# Side-chain swaps in a nanobody against a Cerasicoccus STAS domain-containing protein

The target is a STAS domain-containing protein from Cerasicoccus.

Target sequence: MSTEHFTVQDLENGRLILLQGQLHAAACGSMNDDLLAVCEETDGPVTFDLGGVSFVASSFLRTVLTVNRAKARDAGFAIINVQPEVKKVFKMAGLWDALGMSKTN

Starting nanobody, numbered sequentially along the chain: QVQLQESGGGLVQAGGSLRLSCAASGSSISDAIVGWYRQAPGKQREFVAISFDGLELYAGSVKGRFTISRDNAKNTVYLQMNSLEPEDTAVYYCNVFIDLESYWGQGTQVTVSA

Co-folded model of the target and the binder:
């Protein structure tokens, strides 16, 4: 599946989701259902690659927490390639430490 | 501007329970990421729990023993702490993240004796 804001890449085990652009509230509104559906249908681990993402709104952080609840215990969930300005948002929201993002960034 | 006031800390014996409260004023916390952090003497502040939109996340060391909750009508965040251990001794801070800004309370002391 591919949208304006993400592309899905199948791996031997799980999926890599390459997100891109500025993930402000409107972008999250248009992509959230599709993104969550991809994560739900994936039997293996899910990785978000934020290398193409220059901005995130609070609504994207909600999506991250939703996927983390669904995937982290059993299959796995990771976030990689976070840009410096986006890292600041994750840190200010408390999610950088809460999600162990230092391990993958 | 958001202002936060923690309460409910104190001295408790190991195995006991405490409930911390954090009253917010200046803005509604309904759309906020709310959380609890703690800092023991000589250590860096560490994550304890976060709540956002019905989703919750806990540090591994407190999972199963601590519960974060909120009452949006009272604009208040809670931390129920059960099965307390001496290692839980710290100053506990309430945190609210809203509109891309982070607000902190002054902290409340929790001391767990052996």
């Amino acid at each position: 599946m591919s949208t304006e804001h993400f592309t899905v890449q199948d791996l031997e085990n799980g999926r890599l989701i390459l997100l891109q652009g500025q993930l402000h509230a409107a972008a999250c509104g248009s992509m959230n259902d599709d993104l969550l559906a991809v994560c739900e249908e994936t039997d293996g681990p899910v990785t978000f690659d934020l290398g193409g993402v220059s901005f995130v709104a609070s609504s994207f952080l909600r999506t991250v927490l939703t996927v983390n609840r669904a995937k982290a215990r059993d299959a796995g969930f990771a976030i990689i390639n976070v840009q410096p300005e986006v890292k600041k948002v994750f840190k200010m929201a408390g999610l950088w430490d809460a999600l162990g993002m230092s391990k993958t960034n | 501007q958001v202002q936060l006031q923690e309460s409910g800390g104190g001295l408790v014996q190991a195995g006991g329970s405490l409930r911390l409260s954090c009253a917010a004023s200046g803005s509604s916390i309904s759309d906020a990421i709310v959380g609890w952090y703690r800092q023991a003497p000589g250590k860096q502040r560490e994550f304890v729990a976060i709540s956002f939109d019905g989703l919750e996340l806990y540090a591994g060391s407190v999972k199963g023993r601590f519960t974060i909750s909120r009452d949006n009508a009272k604009n208040t965040v809670y931390l129920q702490m059960n099965s307390l251990e001496p290692e839980d001794t710290a100053v506990y801070y309430c945190n609210v993240f809203i509109d891309l800004e982070s607000y902190w309370g002054q902290g409340t002391q929790v001391t767990v004796s052996a």

All structures and binding outcomes here are computational estimates, and none has been measured.

## 1. Position 101

Think of tryptophan in place of Glu101, in the binder's CDR3, as a downgrade to predicted binding. The glutamate only grazes target Met92, yet the variant cannot be placed on the target with confidence. So slight a contact does not explain the loss, and the starting nanobody remains the working design.

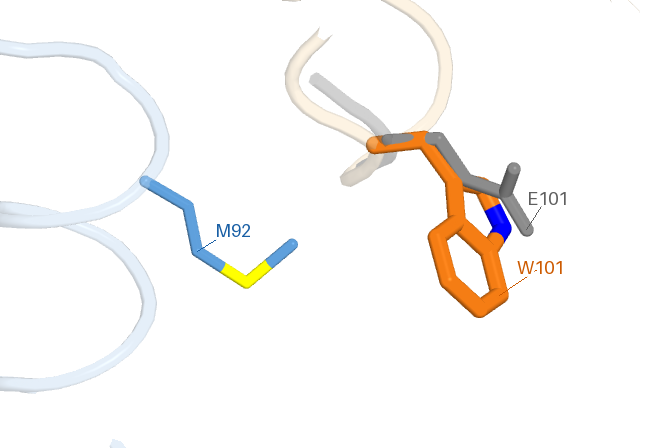
Tryptophan in place of Glu101 near target Met92, with the old side chain gray, the new one orange and the target blue. The close-ups each come from a single predicted structure, whose polar contacts are dashed; the discussion ignores those that don't recur across predictions.

## 2. Position 33

In the calculations, valine in place of Ile33 in CDR1 appears to be neutral. The shorter side chain gives up target Leu61 and just brushes Ala93. Binder Phe52 picks up Leu61, which may compensate. The swap is not kept.

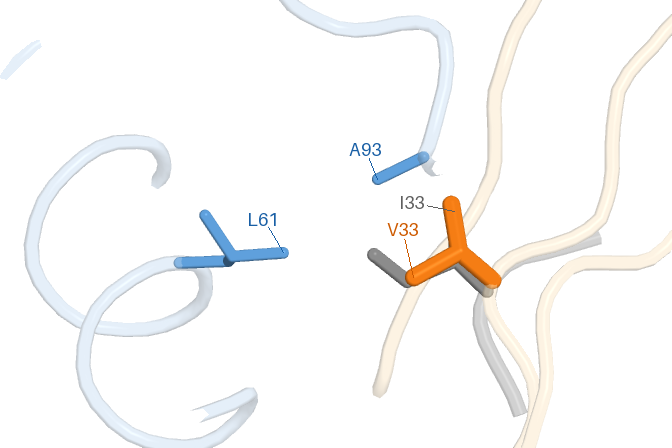
Valine in place of Ile33, with target Leu61 and Ala93.

## 3. Position 52

Compared with the working design, the binder carrying methionine in place of Phe52 in CDR2 shows a gain in predicted affinity. Methionine retains the ring's contacts with target Arg62 and Leu65 and adds Ser58. A flexible chain may follow this helical surface better than a rigid ring. The swap is carried forward.

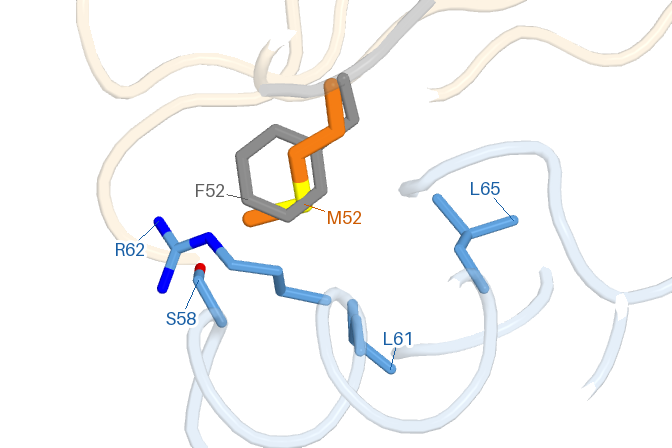
Methionine in place of Phe52, with target Ser58, Leu61, Arg62 and Leu65.

## 4. Positions 50, 55 and 102

The predicted outcome of leucine in place of Ile50 and glutamate in place of Leu55 in CDR2, with lysine in place of Ser102 in CDR3, is a large loss of binding. Beforehand, Ile50 rests against target Leu95, Leu55 against target Leu65, Thr66 and Arg69, and Ser102 against target Met92. Afterwards, no reliable complex emerges. Bringing charges into packed positions may be costly, but the effects cannot be separated, and all three swaps are dropped.

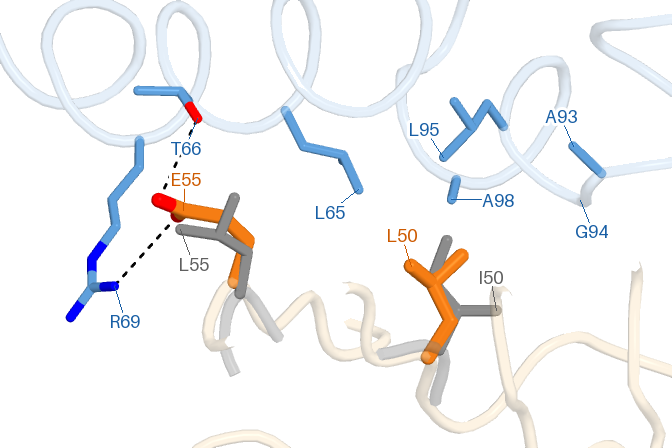
Glutamate in place of Leu55 and leucine in place of Ile50, with target residues including Leu65, Arg69 and Leu95.

## 5. Positions 53, 97 and 100

Think of glutamate in place of Asp53 in CDR2, with isoleucine in place of both Phe97 and Leu100 in CDR3, as a severe downgrade to modelled binding. In the working design, Asp53 forms a salt bridge with target Arg62, Phe97 covers target Met92 and Ala93, and Leu100 meets target Phe55 and Val89. The variant has no dependable placement and is discarded. Each swap preserves charge or hydrophobicity, which suggests that shape matters at one or more of these sites.

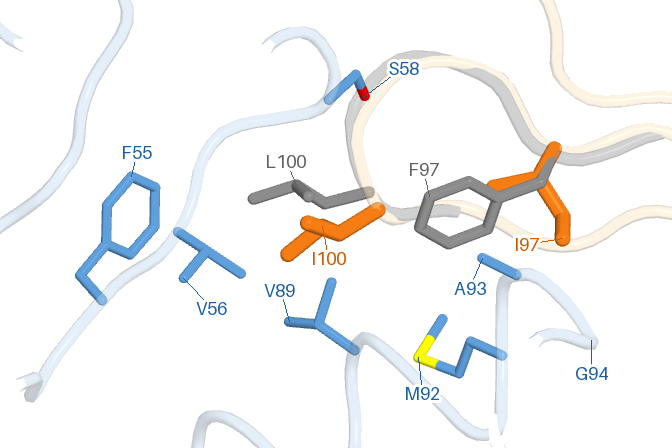
Isoleucine in place of Leu100 and Phe97, laid onto the earlier design's pose, with target residues including Phe55, Val89, Met92 and Ala93.

## 6. Position 97

In the calculations, methionine in place of Phe97 appears to compromise binding severely. With the CDR3 ring that lies against target Met92 and Ala93 removed, the binding mode becomes uncertain. A broad, flat side chain seems to be needed, an inference that also fits the isoleucine variant in trial 5. Phenylalanine stays.

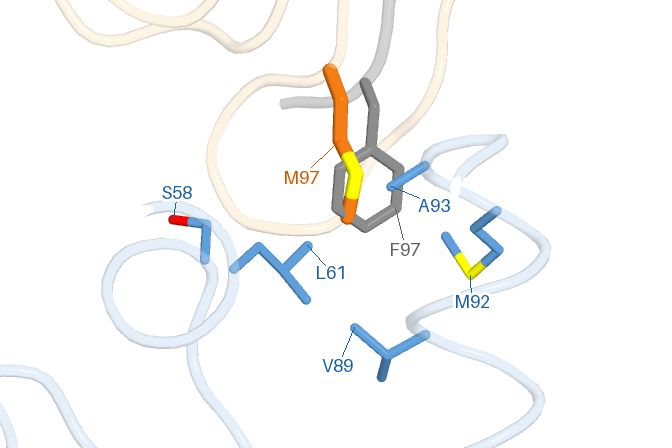
Methionine in place of Phe97, with target Ser58, Leu61, Val89, Met92 and Ala93.

## 7. Positions 52, 55 and 102

Compared with the working design, the binder carrying isoleucine in place of both Met52 and Leu55, and alanine in place of Ser102, shows a large loss of predicted affinity. The original CDR2 pair lines the target helix from Ser58 to Arg69, while the serine touches target Met92. The variant yields no trustworthy arrangement and is set aside. Branching near the backbone may fit the helix poorly, or the serine hydroxyl may be missed; this trial cannot tell.

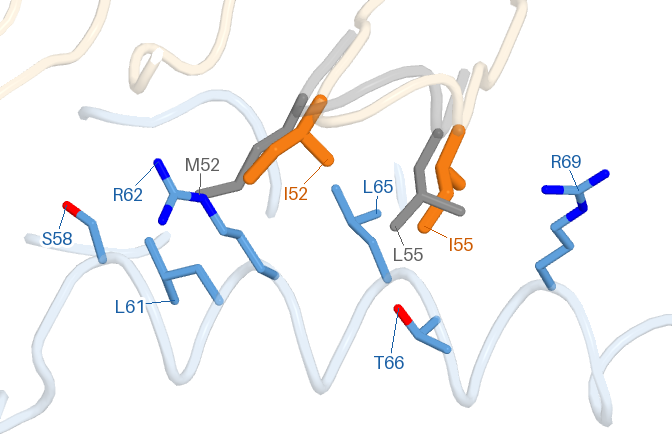
Isoleucine in place of Leu55 and Met52, with target residues including Ser58, Arg62, Leu65 and Arg69.

## 8. Position 57

The predicted outcome of valine in place of Leu57 in CDR2 is improved engagement of the target. Valine keeps the contact with target Ala98 but loses Leu99. Meanwhile, the binder's framework Phe47 reaches target Asp97, and its Ile50 reaches target Gly94. The smaller side chain may let these neighbours settle closer. Valine joins the working design.

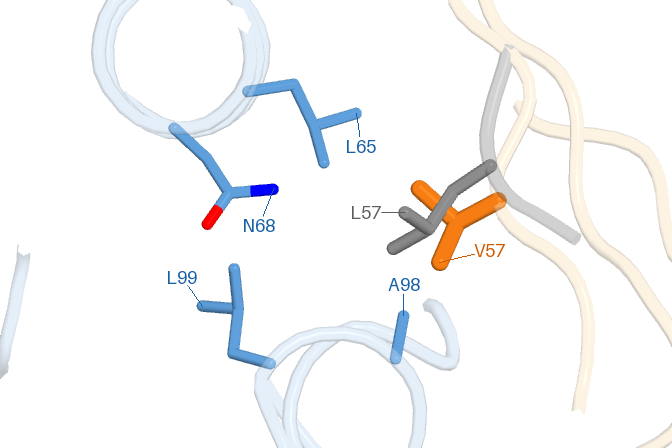
Valine in place of Leu57, with target Leu65, Asn68, Ala98 and Leu99.

## 9. Positions 50 and 100

Think of leucine in place of Ile50 and methionine in place of Leu100 as an upgrade to predicted binding. In CDR2, position 50 adds target Leu95 to its contacts with Gly94 and Ala98. In CDR3, position 100, which by now touches only target Phe55, regains Val89. Binder Ser102 also recovers a hydrogen bond to the backbone of target Met92.

Both new side chains may fit their nonpolar surroundings more closely, though neither can be credited alone. Both are kept. Leu50 is also present in trial 4, so suspicion there shifts toward the charged swaps.

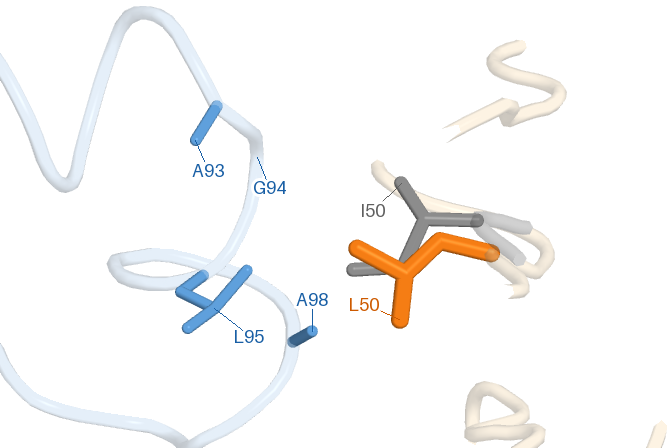
Leucine in place of Ile50, with target Ala93, Gly94, Leu95 and Ala98.

## 10. Position 34

As modelled, threonine in place of Val34 in CDR1 appears to be neutral. Neither residue makes a lasting contact with the target, and their similar shapes may explain why the added hydroxyl is tolerated. The working design is unchanged.

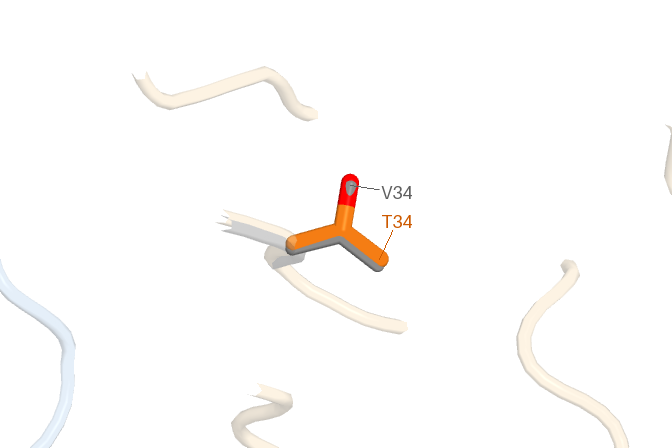
Threonine in place of Val34, with no target residue close enough to draw.

## 11. Position 53

Compared with the working design, the binder carrying tyrosine in place of Asp53 shows a large loss of computed affinity. The CDR2 salt bridge to target Arg62 gives way to a glancing touch, although binder Met52 gains target Leu61. The likely cost is the missing negative charge beside the arginine, perhaps compounded by the ring's bulk. Aspartate is retained.

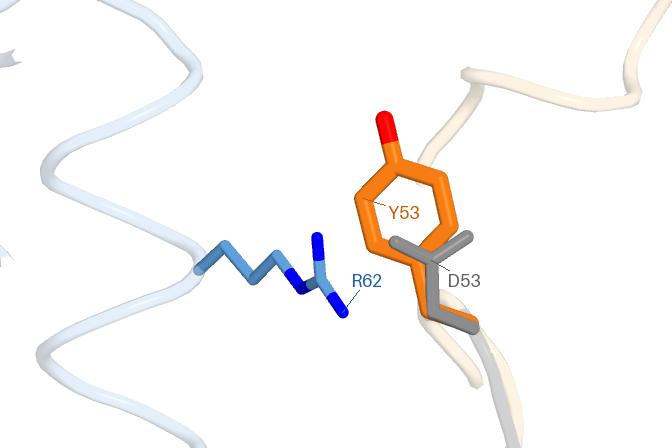
Tyrosine in place of Asp53, with target Arg62.

## 12. Position 33

The predicted outcome of leucine in place of Ile33 is essentially no change in binding. This CDR1 side chain trades target Leu61 for Ala93 and Leu95, while binder Phe97 takes up Leu61. As in trial 2, contacts seem to be redistributed without net benefit, and the swap is not adopted.

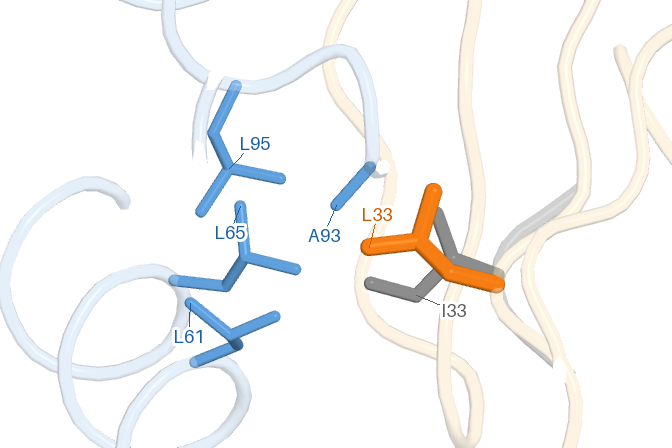
Leucine in place of Ile33, with target Leu61, Leu65, Ala93 and Leu95.

## 13. Position 57

Think of alanine in place of Val57 as a major downgrade to expected binding. Its lone methyl group scarcely reaches target Ala98, and a new contact between binder Ile33 and target Ala93 does not make up the difference. Together with trial 8, this suggests a preferred size at this CDR2 site, with leucine too long and alanine too short. Valine remains.

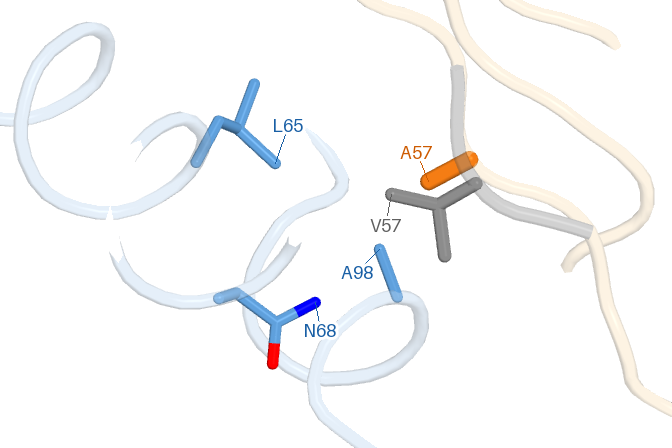
Alanine in place of Val57, with target Leu65, Asn68 and Ala98.

## 14. Positions 33 and 102

In the calculations, phenylalanine in place of both Ile33 and Ser102 appears to compromise binding greatly. The isoleucine touches target Leu61, and the serine sits against target Met92 and hydrogen-bonds to its backbone. With both rings present, no convincing complex is found. Phenylalanine cannot supply that side-chain bond and may crowd either site, but the cause is unresolved. Neither swap is kept.

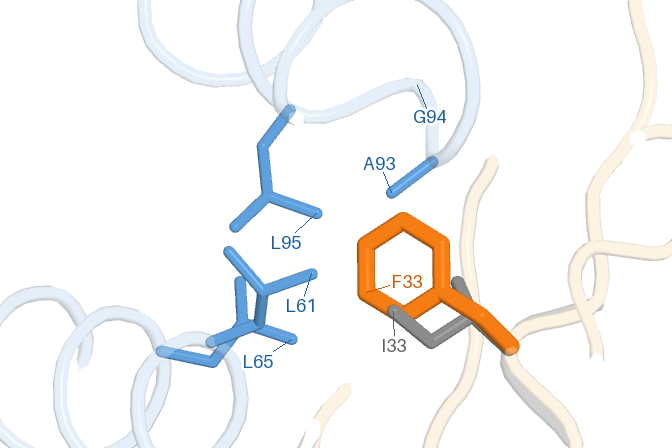
Phenylalanine in place of Ile33, laid onto the earlier design's pose, with target residues including Leu61, Ala93 and Leu95.

## 15. Positions 53, 55 and 101

Compared with the working design, the binder carrying glutamate in place of Asp53, aspartate in place of Leu55 and isoleucine in place of Glu101 shows a loss of predicted affinity. Glu53 preserves the salt bridge to target Arg62. Asp55 still touches target Leu65 and forms a salt bridge with Arg69, but loses Thr66, while Ile101 gives up the faint contact with target Met92. Binder Ile33, Phe97 and Met100 gain target Leu95, Leu61 and Ala57, respectively.

A new salt bridge therefore does not guarantee a gain. Leucine's nonpolar cover may be worth more at position 55, though the other swaps could be responsible. All three are dropped.

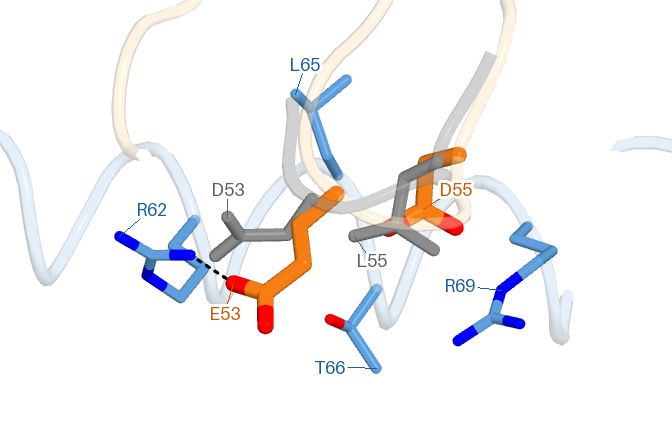
Aspartate in place of Leu55 and glutamate in place of Asp53, with target Arg62, Leu65, Thr66 and Arg69.

## 16. Position 97

The predicted outcome of methionine in place of Phe97, now in the updated working design, is a large loss of binding. Removing the ring from target Met92 and Ala93 again leaves the binder's placement uncertain. Agreement with trial 6 strengthens the inference that hydrophobicity alone is insufficient here, and Phe97 stays.

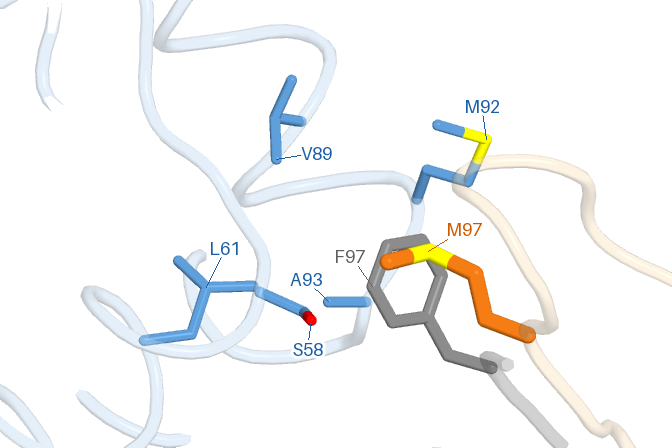
Methionine in place of Phe97, with target Ser58, Leu61, Val89, Met92 and Ala93.

## 17. Positions 33, 34 and 54

As modelled, valine in place of Ile33, threonine in place of Val34 and aspartate in place of Gly54 together appear to boost binding. In CDR2, Asp54 forms a salt bridge with target Arg69, which the glycine hardly reaches. In CDR1, position 33 moves from target Leu61 to Ala93, and position 34 still makes no stable contact. Binder Met52 and Phe97 both take up target Leu61, and binder Asp53 adds packing against target Arg62.

Since each CDR1 swap is neutral in an earlier trial, the salt bridge, gained without sacrificing binder Leu55, is a plausible cause. Asp54 is never tested alone, however. All three swaps are kept.

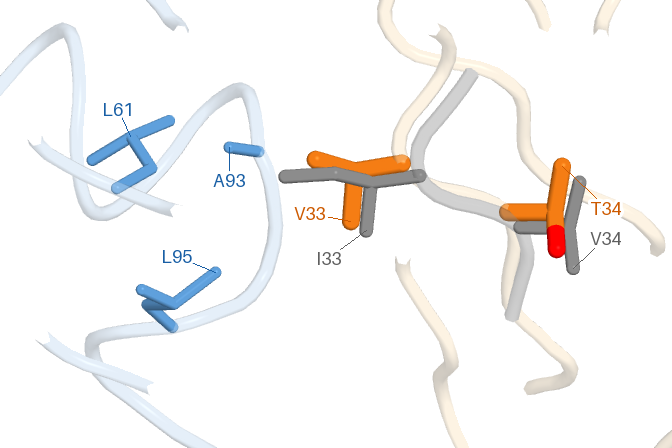
Valine in place of Ile33 and threonine in place of Val34, with target Leu61, Ala93 and Leu95.

## The resulting design and the target's preferences

The best design comes from trial 17 and is predicted to bind far better than the starting nanobody, with a confidently modelled interface. Its new residues are Val33, Thr34, Leu50, Met52, Asp54, Val57 and Met100.

Final sequence: QVQLQESGGGLVQAGGSLRLSCAASGSSISDAVTGWYRQAPGKQREFVALSMDDLEVYAGSVKGRFTISRDNAKNTVYLQMNSLEPEDTAVYYCNVFIDMESYWGQGTQVTVSA

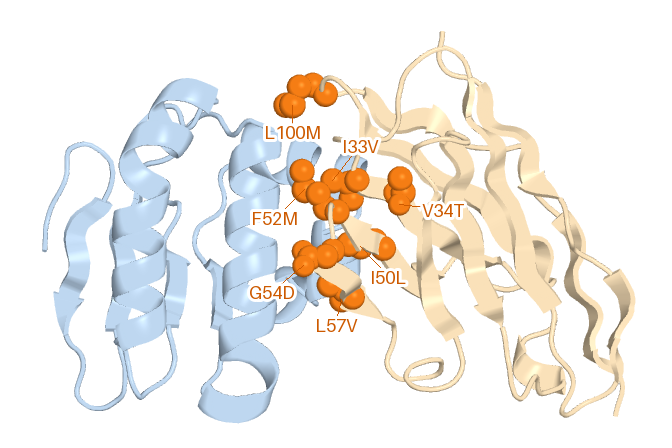
The final complex, with the target pale blue, the binder pale orange and the side chains that differ from the start as orange spheres.

The predictions favor a closely fitted hydrophobic surface, carried by CDR2 and CDR3, with acidic residues facing the target's arginines. In CDR2, this means flexible Met52 and nonpolar Leu55 along the target helix from Ser58 to Arg69, with Asp53 and Asp54 paired to target Arg62 and Arg69. It also means Leu50 against target Leu65, Gly94, Leu95 and Ala98, and a valine-sized residue at position 57 beside target Ala98.

In CDR3, they favor aromatic Phe97 over target Leu61, Val89, Met92 and Ala93, flexible Met100 against target Phe55 and Val89, and small, polar Ser102 bonded to the backbone of target Met92. CDR1 is more permissive, accepting valine, leucine or isoleucine at position 33 and valine or threonine at 34.

Single swaps in the binder argue against tyrosine at 53, alanine at 57, methionine at 97 and tryptophan at 101. The predictions also disfavor replacing Leu55 or Ser102, or placing a ring at 33, though less certainly, since those swaps are tested only alongside others.